# Side-chain replacements in a minibinder for FlgC

Our target is the bacterial flagellar basal-body rod protein FlgC.

Target sequence: MDLFRDLNISVSAMLSQKVRLNTIASNLANIETTRTPEGGPYRRKDVVFQSVLMDEEKAIEGVEVAGVVEDPSPFKVVYDPSHPDADERGYVLLPNVNMIEEMVNMVLTTRAYEANVNAFNITKTMYLKALELGR

Starting binder sequence: ESIGNFSKKDLKEFIKALKKLIKKIKNPEEKKKLKKILKELKEQLKEVSDGDDDDDDEEEEEELA

Here is the predicted structure of the unmutated complex.
């Protein structure tokens, strides 16, 4: 067992999940944001992951963030003529964020993050015990 | 995306995860909006619960402000 590689896999996974949590938080916080500095409504952000070889001899892959991209799905269209950003027909464009999907993703990502923290702590404890034994 | 009422158990799960998420967020504007969502979830939980639920014994997390 390569304890150093196991630690790197756990750290890579934790960092990846942290980026995903930040992205989910931004999506939820901006679910009603009709106006952004770029113009128009906030657009849902998504995280793209890629595999990373952690061992050059193959067999062990980690995951890392390849990038944060915008979800190309169309904006939601809502009739609300009293809204400050309503068009001349009374329609407002809202972010393409689904509250339920983001909440489910939040729970799943939080669970994955905690699992990686636990794996890291277990591996770290094993490493520290190995140092004690090898004195 | 089914539009339905979440169970009491699902609401507790969302609230727990959202509290942890808010703790990790540095942006104060986003944190404030997430706290608003958190309050709405807690109110929905109360409406589903008959008041015998002691879910309110969990502490709110302190901000850096």
């Amino acid at each position: 067992m390569d304890l150093f590689r196991d630690l790197n896999i756990s750290v890579s996974a934790m960092l990846s999940q942290k980026v995903r949590l930040n992205t989910i938080a931004s999506n939820l916080a901006n679910i009603e944001t009709t106006r952004t500095p770029e113009g128009g409504p906030y657009r849902r952000k998504d995280v793209v992951f890629q595999s990373v070889l952690m061992d050059e001899e193959k067999a062990i892959e980690g995951v890392e963030v390849a990038g944060v991209v915008e979800d190309p799905s169309p904006f939601k269209v809502v009739y609300d003529p009293s809204h400050p950003d309503a068009d001349e027909r009374g329609y407002v464009l809202l972010p393409n964020v689904n509250m339920i999907e983001e909440m489910v993703n939040m729970v799943l990502t939080t669970r994955a993050y905690e699992a990686n923290v636990n794996a890291f702590n277990i591996t770290k404890t094993m490493y520290l015990k190995a140092l004690e034994l090898g004195r | 995306e089914s539009i339905g009422n979440f169970s009491k158990k699902d609401l507790k799960e969302f609230i727990k995860a959202l509290k942890k998420l808010i703790k990790k967020i540095k942006n104060p504007e986003e944190k404030k909006k997430l706290k608003k969502i958190l309050k709405e979830l807690k109110e929905q939980l109360k409406e589903v619960s008959d008041g015998d639920d002691d879910d309110d014994d969990e502490e709110e997390e302190e901000e850096l402000a």

Every structure and outcome here is computed rather than measured, so take each effect on binding as a prediction.

## F to Q at position 6, E to F at position 13, L to F at position 34

Together, these binder replacements are predicted to be severely damaging, and the starting design remains our incumbent. In it, F6 rests against target I100, E13 forms a salt bridge with target R111, and L34 nestles among target A25, L28 and A29. The new design cannot be placed reliably. Lost hydrophobic contact, lost charge or crowding could each be responsible.

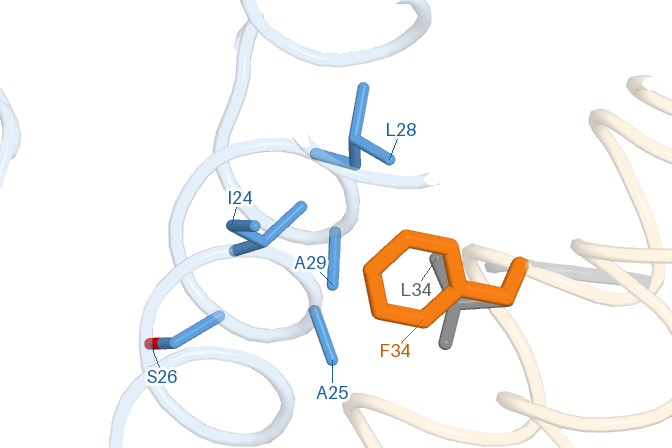
L to F at position 34, overlaid on the earlier pose near target A25, L28 and A29, with the old side chain gray, the new one orange and target residues blue. Only one of the repeated predictions is pictured each time, with dashes for its possible hydrogen bonds; the discussion ignores those that don't recur across predictions.

## E to V at position 1, K to Y at position 33

This design ranks far lower, and we drop it. Binder E1 has no lasting target contact, while K33 lies against target A29. Perhaps a rigid ring fits there less easily than flexible lysine, but the model offers no dependable pose to check.

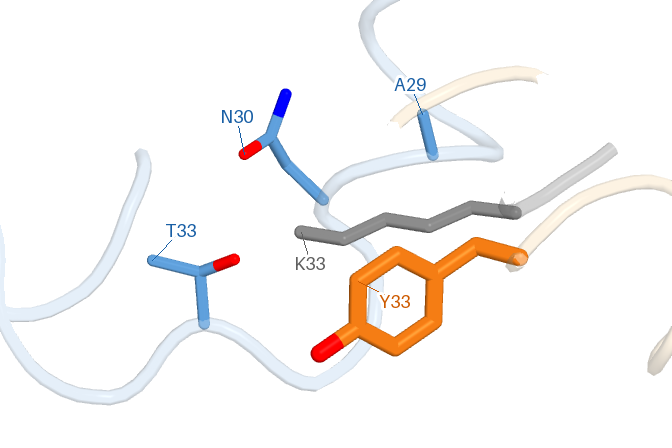
K to Y at position 33, beside target A29, N30 and T33.

## L to E at position 18, E to H at position 30

The pair is expected to hurt, so the incumbent stays. Binder E18 still meets target M106, but brings a charge to a greasy neighbor. H30 stays against target S26 and A29 without glutamate's hydrogen bond to S26, and binder L34 loses touch with A29.

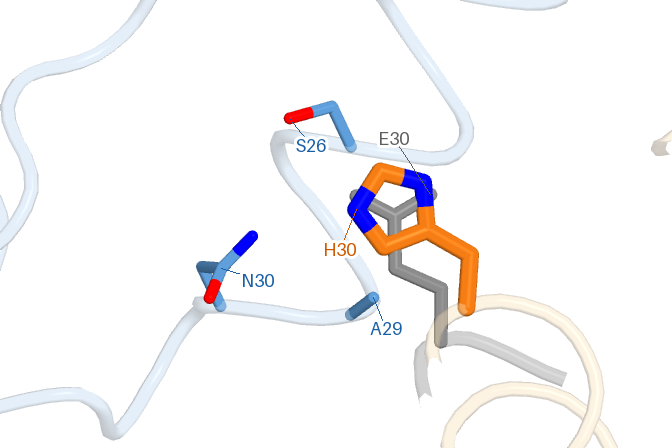
E to H at position 30, near target S26, A29 and N30.

## E to S at position 1, L to H at position 18

These replacements are predicted to diminish binding and are not kept. Binder position 1 remains free of steady contact. H18 takes leucine's place against target M106, and binder L34 again loses target A29. I would infer that position 18 prefers a nonpolar side chain.

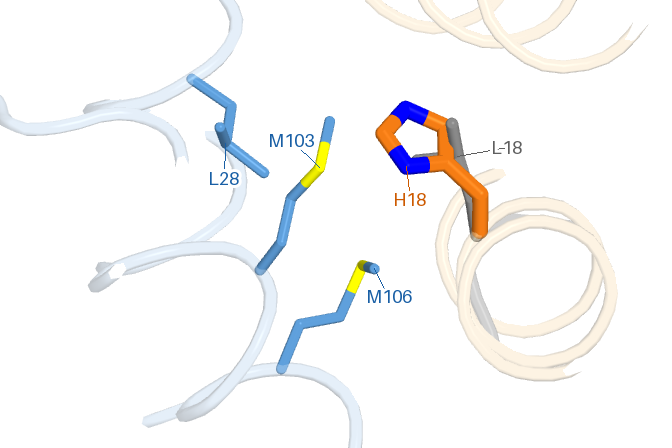
L to H at position 18, with target L28, M103 and M106.

## E to D at position 13, E to R at position 30, K to Q at position 33

We discard this design, which ranks far below the incumbent. Its pose is uncertain, so we reason from the old contacts. The shorter D13 may struggle to reach target R111, R30 reverses the charge beside target S26, and Q33 removes a charge beside target A29. We cannot separate these effects.

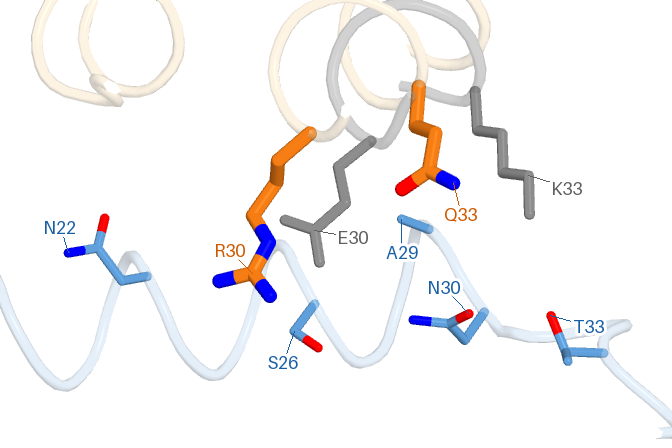
E to R at position 30 and K to Q at position 33, near target S26, A29 and N30.

## A to D at position 17, L to H at position 18

This combination is expected to hurt badly and goes no further. Binder A17 sits against target M106 and V107, and L18 shares M106. No convincing complex emerges. Histidine alongside the position 1 replacement was less damaging, suggesting an extra cost for aspartate's charge on this hydrophobic patch.

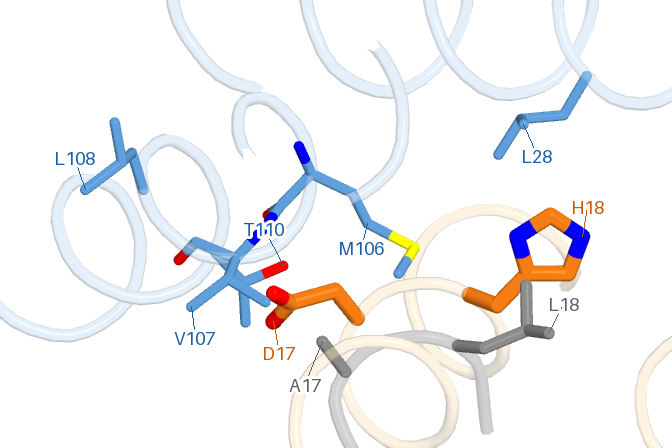
A to D at position 17 and L to H at position 18, superimposed on the earlier pose by target M106 and V107.

## A to W at position 17, L to F at position 18, L to E at position 41

The incumbent holds, as this design is predicted to diminish binding sharply. The model cannot settle on a placement. The new rings may crowd target M106 and V107, while glutamate puts a charge where binder L41 covered target M103.

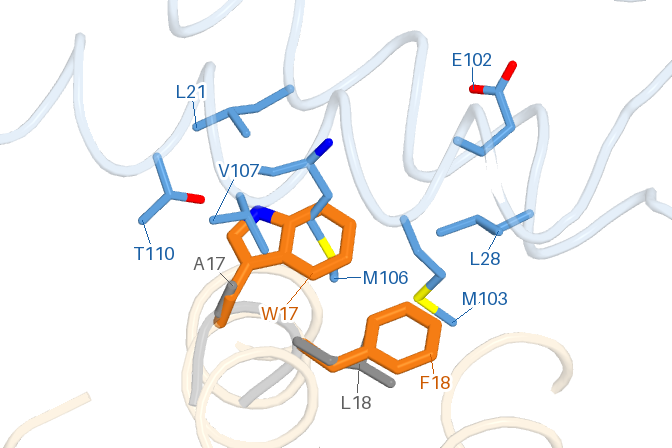
A to W at position 17 and L to F at position 18, laid over the earlier pose near target M103, M106 and V107.

## A to V at position 17, K to R at position 33

These replacements are predicted to be tolerated, with no clear gain, so we leave them behind. Binder V17 keeps target M106 and V107 and reaches T110. R33 keeps target A29 and adds a hydrogen bond to N30. Possibly offsetting this, binder F14 loses target V104 and binder K24 loses target Y113.

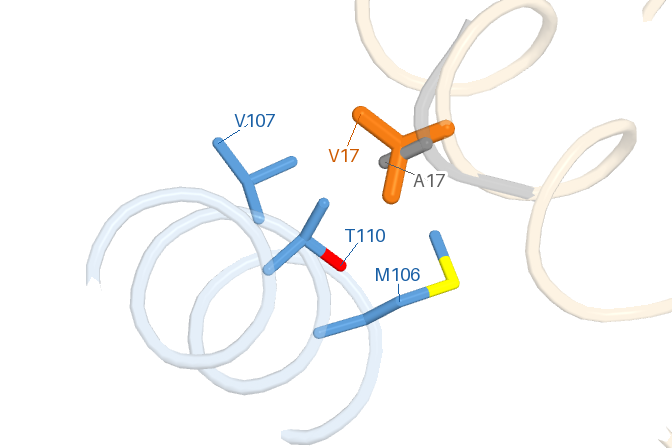
A to V at position 17, facing target M106, V107 and T110.

## F to E at position 14, K to H at position 20, K to V at position 33

This design ranks much lower and is set aside. Binder F14 covers target M103, V104 and V107, a poor setting for a carboxylate. Histidine is unlikely to preserve binder K20's salt bridge to target E114, and valine shortens the side chain facing target A29. Without a trustworthy pose, these remain suspicions.

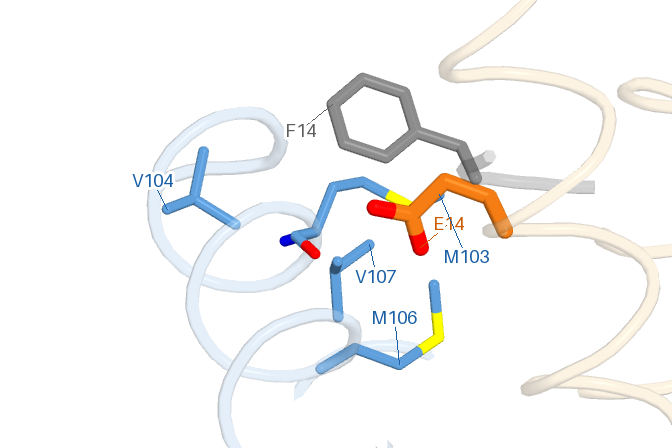
F to E at position 14, overlaid on the earlier pose against target M103, V104 and V107.

## L to I at position 18, I to Y at position 25, L to G at position 34

The set is predicted to be very damaging, leaving the incumbent in place. We get no reliable docking. Glycine removes the side chain that meets target A25, L28 and A29, and may loosen the binder's second helix. Reshaping position 18 at target M106, or enlarging position 25 at target A25, could also matter.

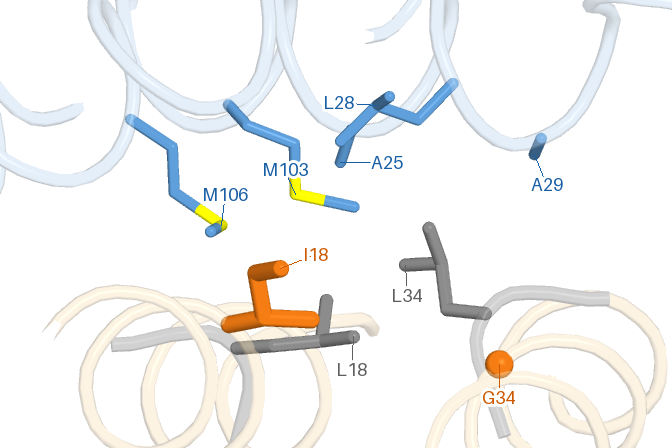
L to G at position 34 and L to I at position 18, placed on the earlier pose near target A25, L28, A29 and M106.

## F to W at position 6, L to M at position 34

Although both sound conservative, together they are expected to hurt greatly, and we keep neither. The binder's placement becomes uncertain. Hydrophobicity survives, so shape may be the issue, either against target I100 or among target A25, L28 and A29.

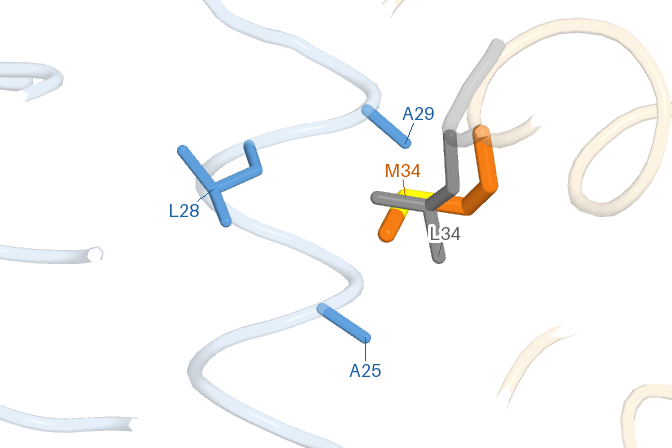
L to M at position 34, superimposed on the earlier pose beside target A25, L28 and A29.

## E to Q at position 13, K to R at position 24, E to Q at position 30

This design ranks level with the incumbent, which stays. Binder Q13 gives up the salt bridge and only grazes target V107 and R111. Q30 keeps target A29 but loses S26. Meanwhile, R24 adds contact with target L21 and a hydrogen bond to target Y113, perhaps compensating. Notice that neither acidic residue appears indispensable.

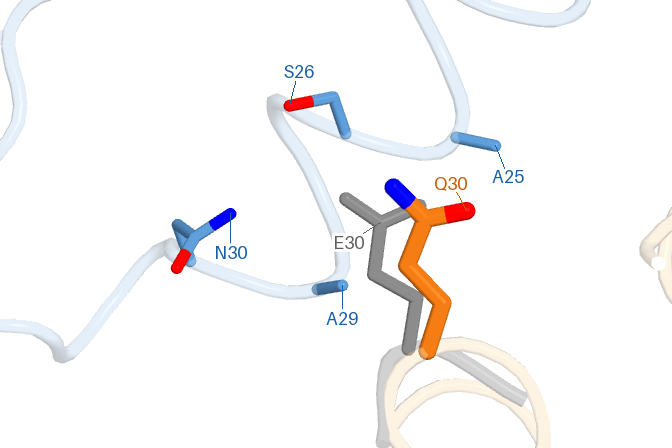
E to Q at position 30, near target A25, S26 and A29.

## K to M at position 24, I to V at position 25, E to D at position 61

This design is predicted to boost binding and becomes the incumbent, with all its replacements carried forward. Where binder K24 met only target Y113, M24 also reaches target K18 and L21. V25 draws back to a faint contact with target A25, and position 61 has no steady partner before or after. Methionine's flexible, nonpolar chain is a plausible reason for the gain, though it is not tested alone.

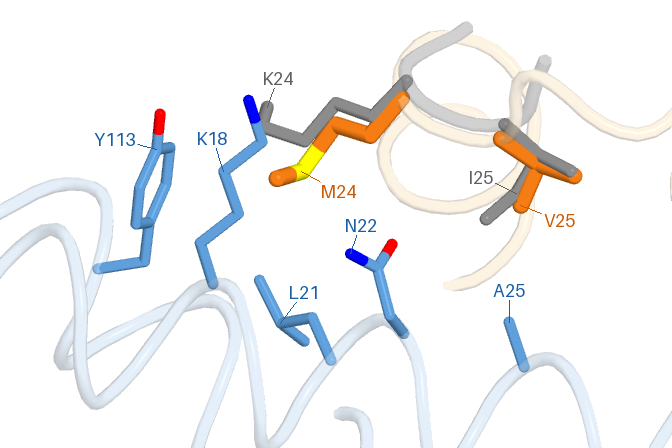
K to M at position 24 and I to V at position 25, with target K18, L21, A25 and Y113.

## L to H at position 18, L to K at position 21

Against the new incumbent, this pair ranks far lower and is dropped. Binder L21 had joined target L21, A25 and M106, with binder L18 also on M106. Now the binder adopts a different pose. H18 hydrogen-bonds to target Y127 and touches L131, while K21 lies against target L131 and hydrogen-bonds to its backbone. Those new bonds apparently cannot repay the loss of the hydrophobic site.

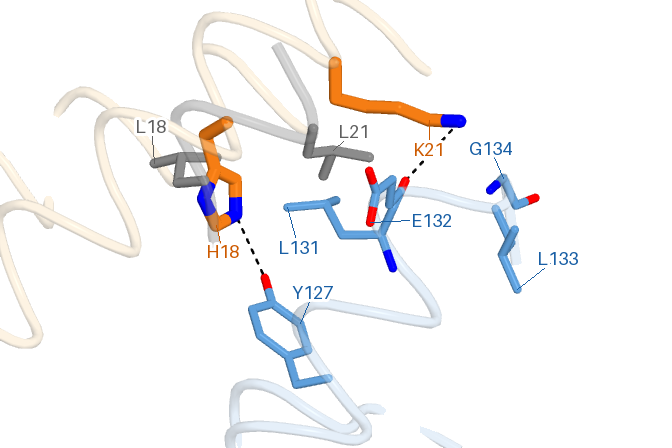
L to K at position 21 and L to H at position 18, with the old binder laid onto the new pose near target Y127 and L131.

## F to I at position 14, E to Q at position 30

We expect these neither to help nor to hurt, and the incumbent stands. Binder I14 keeps target M103 but lets go of V104 and V107, so an aromatic ring seems optional. Q30 stays against target S26 and A29 without the hydrogen bond.

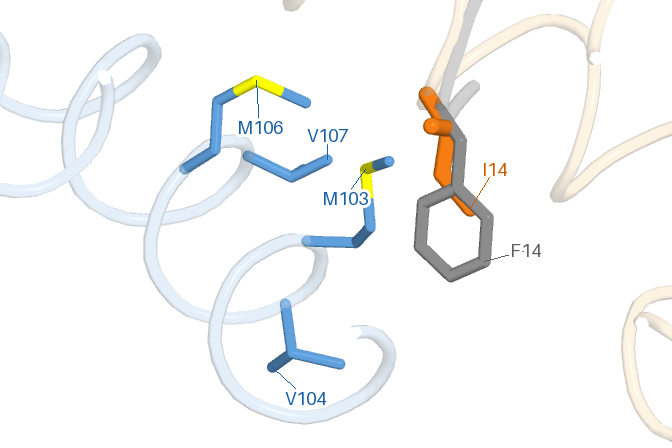
F to I at position 14, beside target M103, V104 and V107.

## E to S at position 1, A to N at position 17

The pair is predicted to be advantageous and gives us a new incumbent. Binder position 1 still has no steady partner. N17 retains target M106 and V107 and extends to T110, while binder E13 gains target V107 and binder F14 loses target V104. A modest, uncharged side chain may suit this spot. But valine also reached T110 without a net gain, so contacts do not fully explain the result.

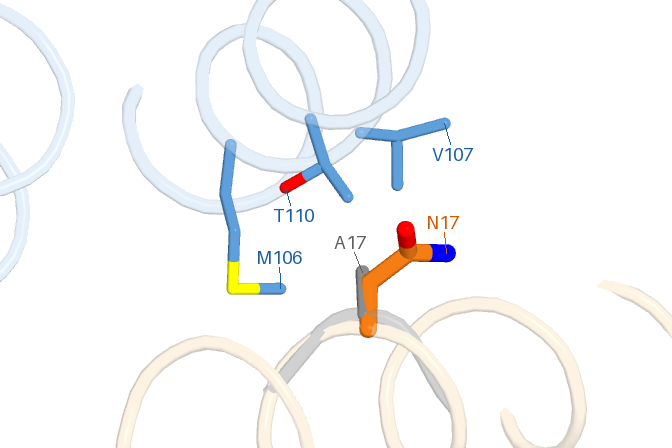
A to N at position 17, facing target M106, V107 and T110.

## N to Q at position 5, D to E at position 55, E to L at position 58

This design ranks about the same and is not adopted. All these binder positions lie in loops with no persistent target contact before or after, which fits the neutral outcome.

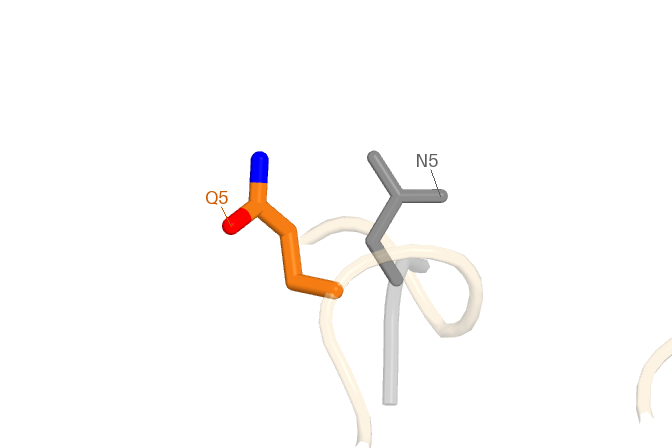
N to Q at position 5, with no target residue close enough to draw.

## S to D at position 2, K to R at position 33

These replacements are predicted to be tolerated, leaving the incumbent unchanged. Binder D2 brushes target I100, where serine had no steady contact. R33 keeps target A29 and adds hydrogen bonds to N30 and T33. Exposed hydrogen bonds compete with water, which may explain why they buy so little.

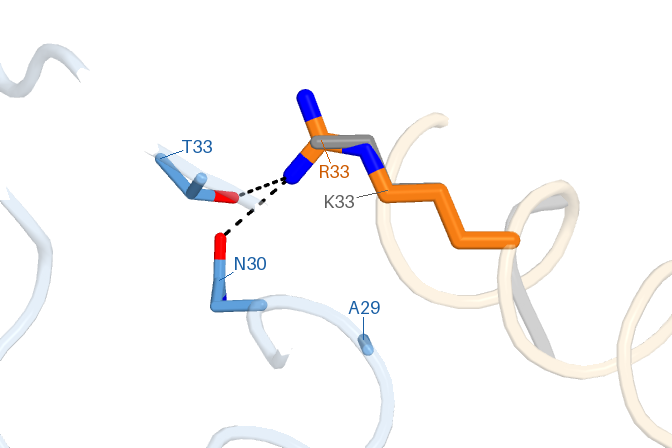
K to R at position 33, near target A29, N30 and T33.

## The final design and what FlgC asks of a binder

The best design overall carries S1, N17, M24, V25 and D61. It ranks higher than the start, with a confidently predicted interface.

Final binder sequence: SSIGNFSKKDLKEFIKNLKKLIKMVKNPEEKKKLKKILKELKEQLKEVSDGDDDDDDEEEDEELA

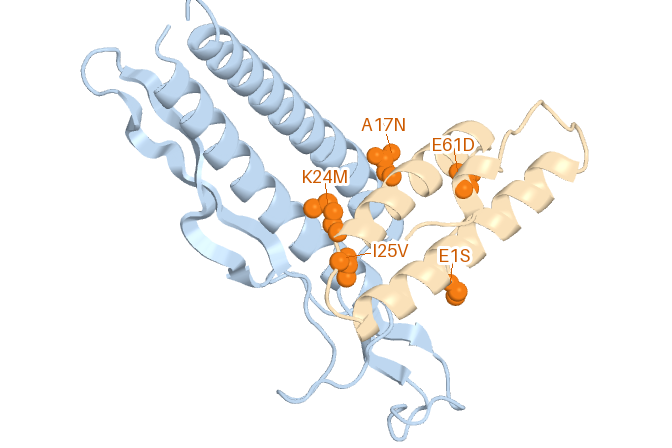
The final complex, with the target pale blue, the binder pale orange and side chains that differ from the start as orange spheres.

The predictions favor a largely hydrophobic interface. On the binder's first helix, keep a nonpolar residue at position 14 against target M103, and leucines at 18 and 21 against target M106. Position 17 suits a modest, uncharged side chain facing target M106, V107 and T110, and methionine suits position 24, beside target K18 and L21. On the second helix, binder L34, I37 and L41 cover target A25, L28, A29 and M103, while loop residue F6 covers target I100.

Around that core, the modeled design pairs binder E13 with target R111 and binder K20 with target E114. Glutamine appears acceptable at binder positions 13 and 30, as does arginine at 33, though extra hydrogen bonds bring no clear predicted gain.

The predictions argue against charge at binder positions 14, 17, 18, 21 and 41, histidine at 18, a bulky ring at 17, and replacing F6 or L34. Because the replacements always come in groups, these warnings are inferences about the individual positions.